Designing an antibody Fv against succinate dehydrogenase

The target is succinate dehydrogenase from Rhodobacterales, possibly a single domain of it: MSLRAAPLLLLLLAACDVNPADLVARQAAKSVVRPIVVEKLPGVPPDLVTECLIDNMSAAEISTIAQEAATGISPRSTEIVVATAQRPKAIECITREGLPLILNG

The starting Fv, numbered sequentially along each chain: VH: EVQLVQSGAEVKKPGESLKISCKGSGYSLFFYLIGWVRQMPGKGLEWMGIIYMFDGETRYSPSFQGQVTISADKSITTAYLQWSSLKASDTAMYYCARRPAFRTSEKLQLWGQGTLVTVSS VL: DIVMTQTPLSSPVTLGQPASISCRSSQSLLNSNGKEPLSWLQQRPGQPPRLLIYEASNRYSGVPDRFSGSGAGTDFTLKISRVEAEDVGVYYCMQNRVVPTTFGGGTKVEIK

Here is the predicted structure of the unmutated complex.
């Protein structure tokens, strides 16, 4: 077992302009948002839509959702997801990124 | 449960205008398209046209281009089919049907209950 | 336009016996994703159409297993293994491969 691998991994993270806490919060939020998208927005491409929704949430909303990752889906997280799906920038993201998937008929 | 609810039956005279509606319940129809289908008495199903709810784009069957107008009011999740001047030959049952605007699954197809339009003197 | 041809036009059957309905498209329905967007609809007397089968062979939720779809390319079949009284109505195939959506002419299933 080599302890040198751990320092190298930390150096790679430090060399990138990336906040590990933001990545963890975003990942936790995805785990909550995706099942809600599948249930409440049937027929959309769930991974694409989840990314678009999270990109259009406030930091406070992401924090709220991420805190519920261990406890499962709640009415509060569902309300945030549904409300975000109605925001113009979220809709623009979904239609722009989903253009190749738009059904021709 | 999600349902498509169409406006009630209509009895009209030739030359009158008419606008019938198809309203979604539950979550938004925003990510769906709504199609209109005509069924003349004793006949099969005829595709009339669609509207993409997210941007209002319409596409018509050539047989119905210029004969009807398809529109939507996104704020109340409602699609419309409209005639400016009805003919007796417009007497038919009219259905709306929805499905996702994306290539995901046809299993989410849903039909409204139908609107009977009768046009006679 | 893709022409959808259904046979037979009428299928009178004895209760408990099988029925088979054919649908032929004027061109292949095979999509680049490997699926055929061919649906079967049932319209009971006085009711709107309802979805039975999607993507050629998948039963919609709540549809009894006596209904099955098969076929590929241009030839598709709906089978009812044992016809019940509630199966009376008109059956349509429908394609969503290209715009415009088109329907078969319908097959009336009725009890002898």
């Amino acid at each position: 077992m080599s302890l040198r691998a751990a320092p190298l991994l930390l150096l790679l993270l430090a060399a990138c302009d990336v906040n590990p806490a933001d990545l963890v919060a975003r990942q936790a939020a995805k785990s909550v948002v995706r099942p809600i998208v599948v249930e409440k927005l049937p027929g959309v491409p769930p991974d694409l839509v989840t990314e678009c929704l999270i990109d259009n949430m406030s930091a406070a909303e992401i924090s709220t959702i991420a805190q519920e990752a261990a406890t499962g889906i709640s009415p509060r997280s569902t309300e945030i997801v549904v409300a975000t799906a109605q925001r113009p920038k979220a809709i623009e993201c979904i239609t722009r990124e989903g253009l190749p998937l738009i059904l021709n008929g | 449960e999600v349902q498509l609810v169409q406006s009630g039956a209509e009895v009209k005279k030739p030359g009158e205008s008419l606008k019938i509606s198809c309203k979604g319940s539950g979550y938004s129809l925003f990510f769906y398209l709504i199609g209109w289908v005509r069924q003349m008495p004793g006949k099969g199903l005829e595709w009339m046209g669609i509207i993409y709810m997210f941007d209002g784009e319409t596409r018509y069957s050539p047989s119905f281009q210029g004969q009807v107008t398809i529109s939507a009011d996104k704020s109340i999740t409602t699609a419309y089919l409209q005639w400016s001047s009805l003919k007796a030959s417009d007497t038919a049952m009219y259905y709306c049907a929805r499905r996702p605007a994306f290539r995901t699954s046809e299993k989410l197809q849903l039909w409204g209950q139908g609107t009977l339009v009768t046009v006679s003197s | 336009d893709i022409v959808m041809t259904q046979t037979p036009l009428s299928s009178p059957v004895t209760l408990g016996q099988p029925a088979s309905i054919s649908c032929r498209s004027s061109q292949s329905l095979l999509n680049s994703n490997g699926k055929e967007p061919l649906s079967w609809l049932q319209q009971r007397p006085g009711q709107p159409p309802r979805l039975l089968i999607y993507e050629a062979s998948n039963r919609y939720s709540g549809v009894p297993d006596r209904f099955s779809g098969s076929g590929a390319g241009t030839d598709f079949t709906l089978k009812i293994s044992r016809v019940e009284a509630e199966d009376v109505g008109v059956y349509y195939c429908m394609q969503n491969r290209v715009v415009p959506t088109t329907f078969g002419g319908g097959t009336k299933v009725e009890i002898k």

All structures and effects on binding described here are computed by a model rather than measured.

1. What does heavy-chain R99Q do, trading a positive charge in CDR-H3 for a neutral amide? The starting design has no reliable placement on the target, so the partners of Arg99 are unknown. The substitution is predicted to impair binding, and the start remains the working design. The variant cannot be placed reliably either, which leaves no contacts to explain the result.

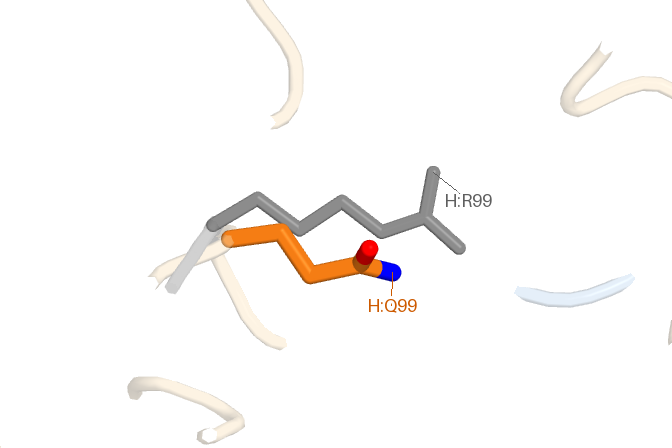
Heavy-chain R99Q is shown in overlay with the old side chain gray and the new one orange, and no target residue, otherwise blue, lies near enough to be drawn. Dashes in these pictures mark polar contacts in a single prediction; the text goes by what most predictions agree on, which may be fewer bonds.

2. How does heavy-chain I50T fare, putting a smaller, more polar side chain in place of a CDR-H2 isoleucine whose contacts are unknown? It comes out behind in the prediction, so Ile50 stays. The binding mode is still uncertain, and we cannot tell whether the cost arises at the interface or within the antibody.

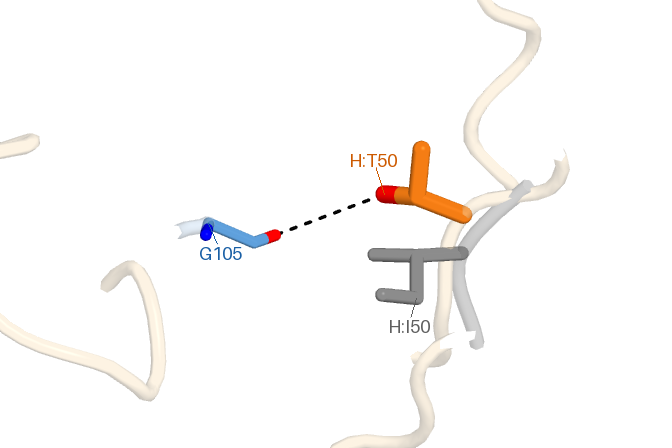
Heavy-chain I50T is shown with target Gly105.

3. What if aromatic rings are redistributed through heavy-chain Y52S, R99W and F102M? Tyr52 sits in CDR-H2 and the others in CDR-H3, all without established partners. The calculation disfavors the combination, and it is set aside. No dependable complex emerges, and the blame cannot be assigned to any one substitution.

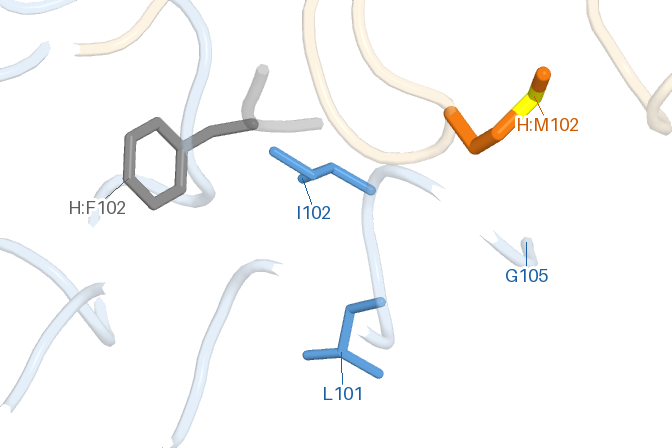
Heavy-chain F102M is shown in overlay with target Leu101, Ile102 and Gly105.

4. What follows from heavy-chain Y32G, Y52I and R103Q, which shrink a side chain in each heavy-chain CDR? Here too, the original contacts are unknown. The set is expected to hurt and is not kept. Glycine can loosen a loop and both tyrosine rings are gone, but without a trustworthy pose these are only possible causes.

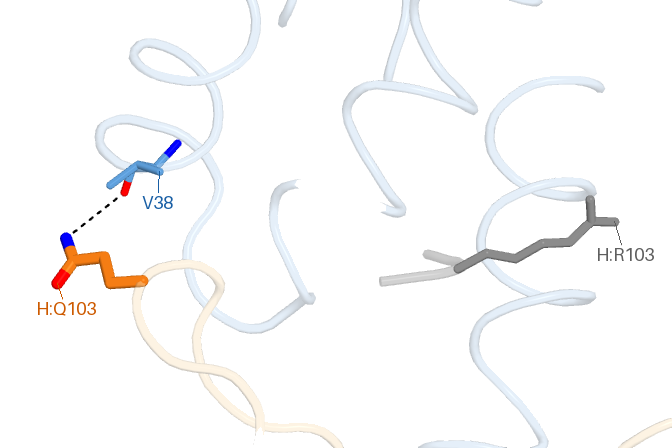
Heavy-chain R103Q is shown in overlay with target Val38.

5. Suppose aromatic residues stay aromatic, as in heavy-chain Y27F and F102W: what happens then? Neither Tyr27 in CDR-H1 nor Phe102 in CDR-H3 has a known partner. The pair is inferior by the score, and the working design is unchanged. The placement remains too uncertain to show whether the missing hydroxyl or the larger ring matters.

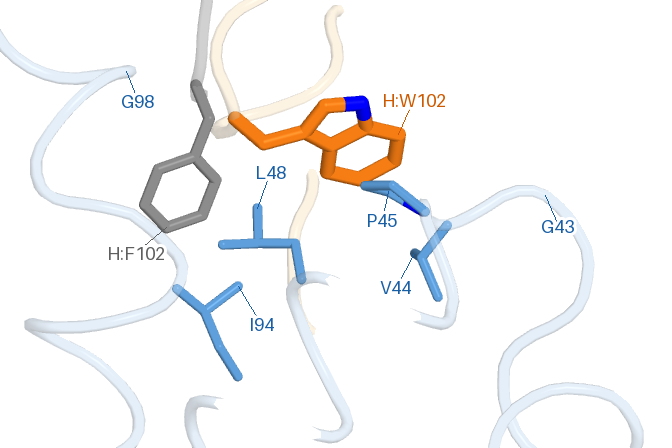
Heavy-chain F102W is shown in overlay with target Gly43, Val44, Pro45, Leu48, Ile94 and Gly98.

6. How does CDR-H3 respond to heavy-chain R99M, T104S and E106G, which remove opposite charges and trim a threonine, all with undetermined contacts? The variant is disfavored by the calculation and dropped. It has no convincing pose, so the structure offers no explanation.

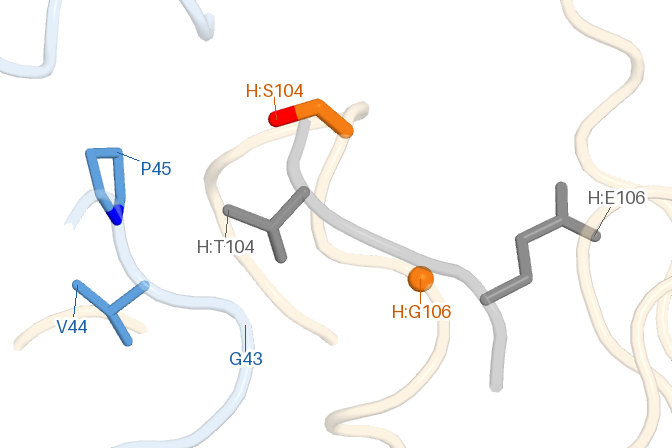
Heavy-chain T104S and E106G are shown with target Gly43, Val44 and Pro45.

7. What about reversing a charge in CDR-H2 with heavy-chain E57R, where the partners of Glu57 are unknown? This is predicted to improve binding, and Arg57 enters the working design. The complex can now be modelled well enough to read its contacts, yet Arg57 itself makes no consistent contact with the target. The benefit may be indirect, perhaps through overall charge or loop shape, but the contacts do not account for it.

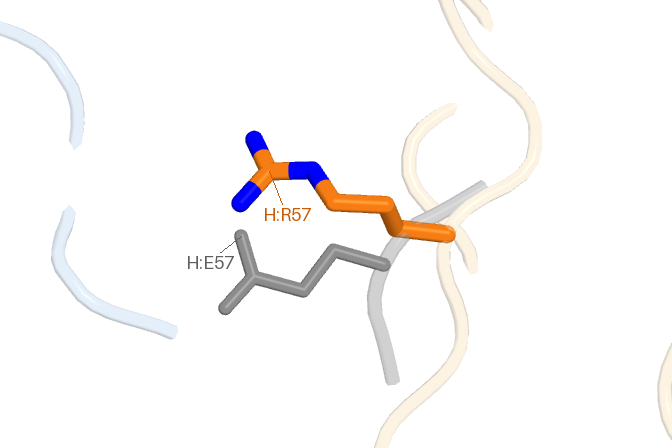
Heavy-chain E57R is shown with no target residue near enough to be drawn.

8. What comes of heavy-chain Y32V, R59S and L108Y? In the working design, Tyr32 of CDR-H1 hydrogen-bonds to the backbone of target Pro42, Leu108 of CDR-H3 rests against that proline, and Arg59 of CDR-H2 grazes target Gly105. The trio comes out behind in the prediction and is discarded. The pose becomes uncertain again. Valine cannot supply the tyrosine's side-chain hydrogen bond, so a disturbed hold on target Pro42 is a plausible cause, though no substitution is tested alone.

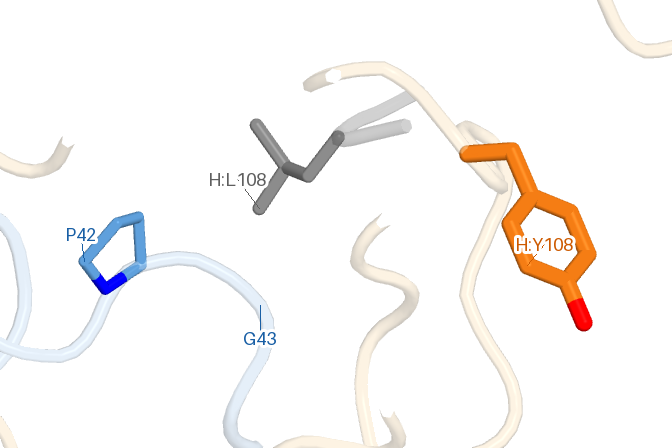
Heavy-chain L108Y is shown in overlay with target Pro42 and Gly43.

9. Where do heavy-chain Y52Q, R99M and L108K lead? Tyr52 hydrogen-bonds to the backbone of target Leu103, Arg99 lightly brushes that leucine, and Leu108 lies against target Pro42. Together they are expected to hurt, and none is retained. No reliable new contacts can be read. Glutamine can form hydrogen bonds but may lack the reach and rigidity of tyrosine here, and either of the other changes could contribute.

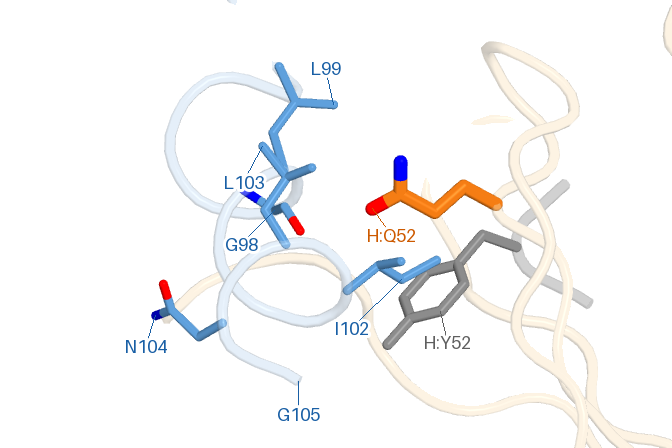
Heavy-chain Y52Q is shown with target Gly98, Leu99, Ile102, Leu103, Asn104 and Gly105.

10. What is the effect of heavy-chain Y32F and L108K? Both old residues meet target Pro42, the tyrosine by a hydrogen bond and the leucine by packing. The pair is predicted to impair binding severely, so the working design stands. The variant loses its defined placement. Phenylalanine keeps the ring but lacks the hydroxyl, while lysine puts a positive charge where a nonpolar side chain met the proline, and either or both may be responsible.

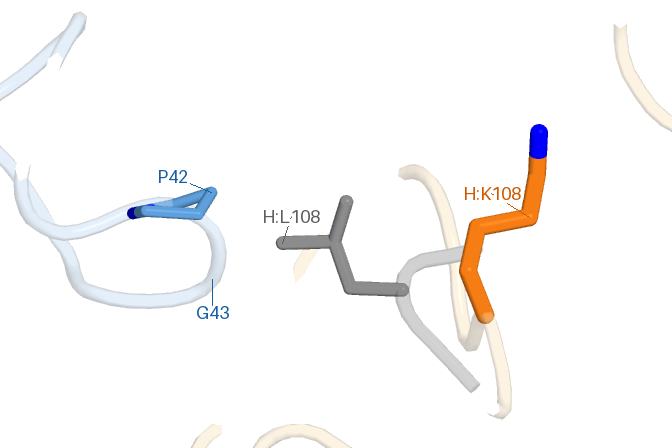
Heavy-chain L108K is shown with target Pro42 and Gly43.

11. How do heavy-chain R59H, A101W and F102Q work out? Arg59 only skims target Gly105, and Ala101 forms a backbone-to-backbone hydrogen bond with target Leu103. Phe102 nestles among target Val44, Pro45, Gly98, Leu101 and Ile102. The calculation strongly disfavors this set, which is left behind. No credible pose remains. A polar glutamine probably suits that hydrophobic patch poorly, and tryptophan might crowd the neighboring backbone pairing, but the trial cannot separate these effects.

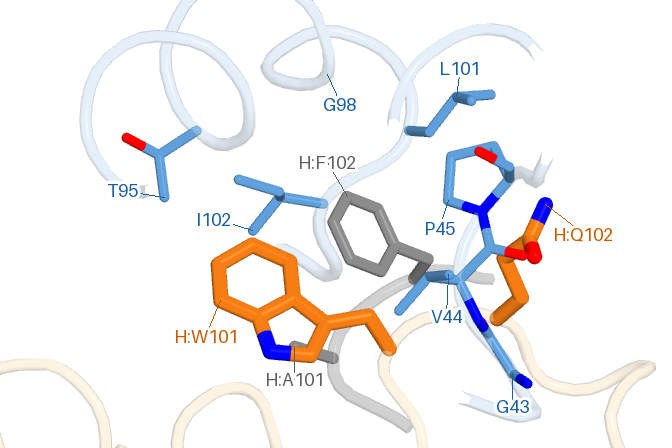
Heavy-chain F102Q and A101W are shown in overlay with target Gly43, Val44, Pro45, Thr95, Gly98, Leu101 and Ile102.

12. What should we expect from heavy-chain S28I, T104Y and L108E? Ser28 in CDR-H1 has no lasting contact with the target, Thr104 just reaches target Leu101, and Leu108 sits against target Pro42. The variant comes out far ahead in the prediction, and all three substitutions join the working design. Ile28 now packs against target Leu41, Val82 and Ala85, while Tyr104 still only grazes target Leu101 and Glu108 keeps the contact with target Pro42. Elsewhere, heavy-chain Arg99 settles against target Leu103, and light-chain Val99 in CDR-L3 meets target Leu103 and Asn104. The new hydrophobic packing by isoleucine is an attractive explanation, although the credit belongs to the set. Heavy-chain position 108 evidently can carry a charge, so the earlier lysine results do not show that it must be nonpolar.

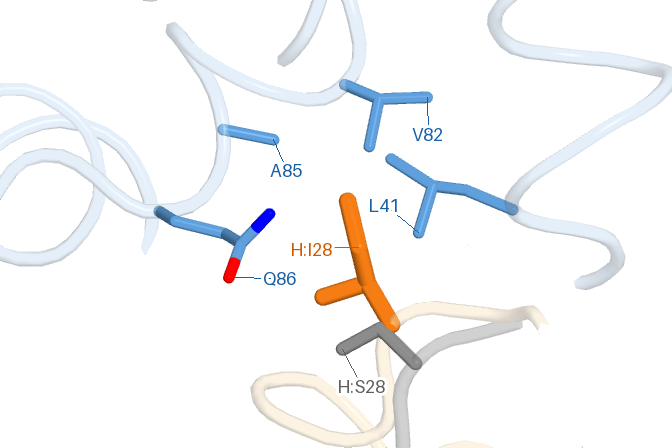
Heavy-chain S28I is shown with target Leu41, Val82, Ala85 and Gln86.

13. What happens with heavy-chain F31Y and A101L? Phe31 in CDR-H1 lies against target Leu41, Ile91 and Ile94, and Ala101 pairs its backbone with that of target Leu103. The result is superior by the score, and both substitutions are carried forward. Tyr31 keeps the ring's contacts, adds packing against target Ala85 and hydrogen-bonds to that residue's backbone. Heavy-chain Leu101 preserves the backbone pairing and leans on target Ile102. Other heavy-chain residues gain contacts too: Leu33 with target Leu103, Phe102 with target Ile94, and Tyr104 with target Val44. Each substitution seems to add an interaction while sparing the old ones, though their separate shares are unknown.

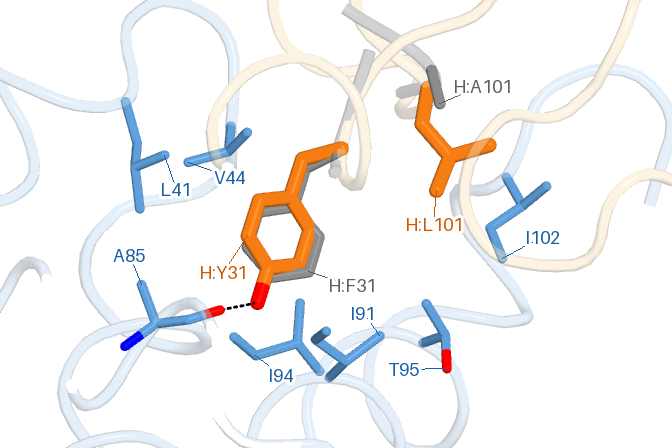
Heavy-chain F31Y and A101L are shown with target Leu41, Val44, Ala85, Ile91, Ile94, Thr95 and Ile102.

14. What does a larger ring do in heavy-chain Y27W, given that Tyr27 has no persistent contact with the target? It is predicted to impair binding, and Tyr27 is kept. Trp27 does reach target Leu41, Val82, Ala85 and Gln86, so its contacts alone do not explain the outcome. It may compete with heavy-chain Ile28 and Tyr31, which already use part of that surface. Touching more of the target does not guarantee a better prediction.

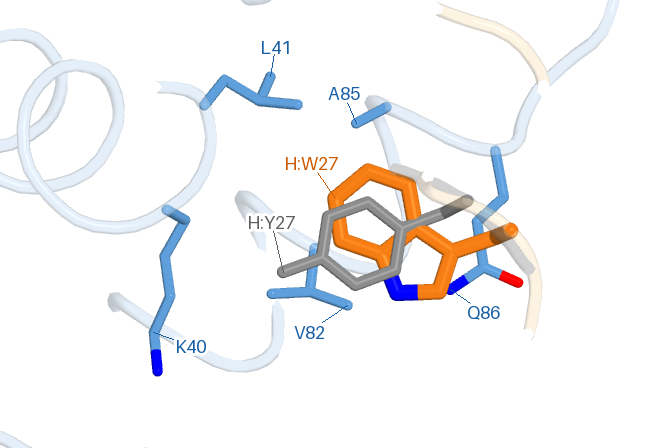
Heavy-chain Y27W is shown with target Lys40, Leu41, Val82, Ala85 and Gln86.

15. How does the design take heavy-chain F102D and R103V together with light-chain V99Y? Heavy-chain Phe102 contacts target Val44, Pro45, Ile94, Gly98, Leu101 and Ile102. Heavy-chain Arg103 pairs backbones with target Leu101, packs against target Leu101 and Leu103, and hydrogen-bonds to the backbone of target Ile102. Light-chain Val99 touches target Leu103 and Asn104. The combination is expected to hurt greatly and is rejected. The Fv can no longer be placed with confidence. Putting a charged aspartate into a hydrophobic patch is a likely cost, although losing the arginine or enlarging the valine may also matter.

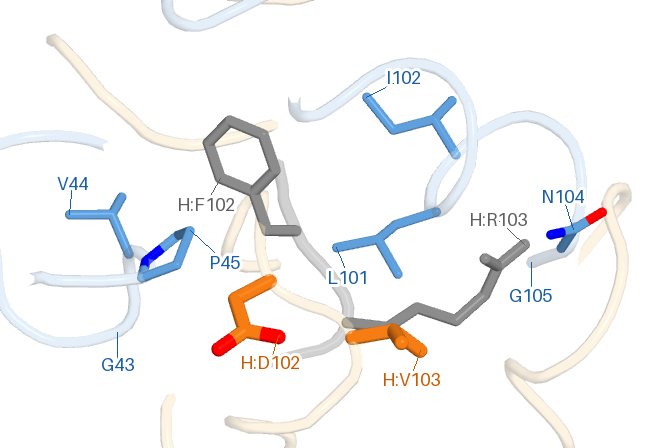
Heavy-chain F102D and R103V are shown with target Gly43, Val44, Pro45, Leu101, Ile102, Asn104 and Gly105.

The best design overall comes from trial 13 and carries heavy-chain S28I, F31Y, E57R, A101L, T104Y and L108E, with the light chain unchanged. It is far ahead of the start in the prediction, and its modelled interface is moderately confident.

Its sequence: VH: EVQLVQSGAEVKKPGESLKISCKGSGYILFYYLIGWVRQMPGKGLEWMGIIYMFDGRTRYSPSFQGQVTISADKSITTAYLQWSSLKASDTAMYYCARRPLFRYSEKEQLWGQGTLVTVSS VL: DIVMTQTPLSSPVTLGQPASISCRSSQSLLNSNGKEPLSWLQQRPGQPPRLLIYEASNRYSGVPDRFSGSGAGTDFTLKISRVEAEDVGVYYCMQNRVVPTTFGGGTKVEIK

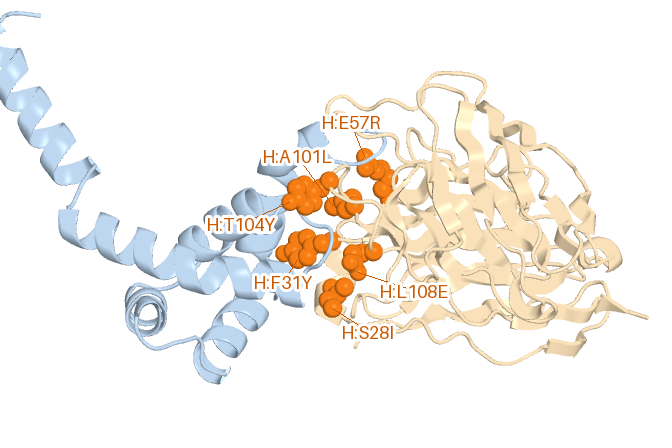
The whole final complex is shown with the target pale blue, the binder pale orange and the side chains that differ from the start as orange spheres.

What, then, does this target want from a binder? The predictions favor hydrophobic packing combined with hydrogen bonds to the target's backbone. At the center, heavy-chain Leu101 and Arg103 pair their backbones with target Leu103 and Leu101, respectively. Between them, heavy-chain Phe102 sets a nonpolar ring among target Val44, Pro45, Ile94 and Ile102. Heavy-chain Tyr52 adds a hydrogen bond to the backbone of target Leu103, while heavy-chain Leu33, Phe54 and Arg99 and light-chain Val99 pack around the same terminal stretch.

In CDR-H1, the favored design has a branched hydrophobe, Ile28, against target Leu41, and aromatic rings, Phe30 and Tyr31, against target Ile91. Heavy-chain Tyr31 and Tyr32 offer hydroxyls to the backbones of target Ala85 and Pro42. Heavy-chain Pro100, Tyr104 and Glu108 cover the target loop from Pro42 to Pro46. Arginine is also favored over glutamate at heavy-chain position 57, the only gain traced to a single substitution, despite having no steady contact.

The predictions argue against glutamine at heavy-chain position 99 and threonine at 50, each tried alone in the starting design, and against tryptophan at 27. They also disfavor every variant that replaces heavy-chain Tyr32, Tyr52, Phe102 or Arg103, or puts lysine or tyrosine at 108, though that evidence comes from combined changes. The largest predicted losses accompany a polar or charged residue at heavy-chain position 102, or removal of the Tyr32 hydroxyl together with lysine at 108.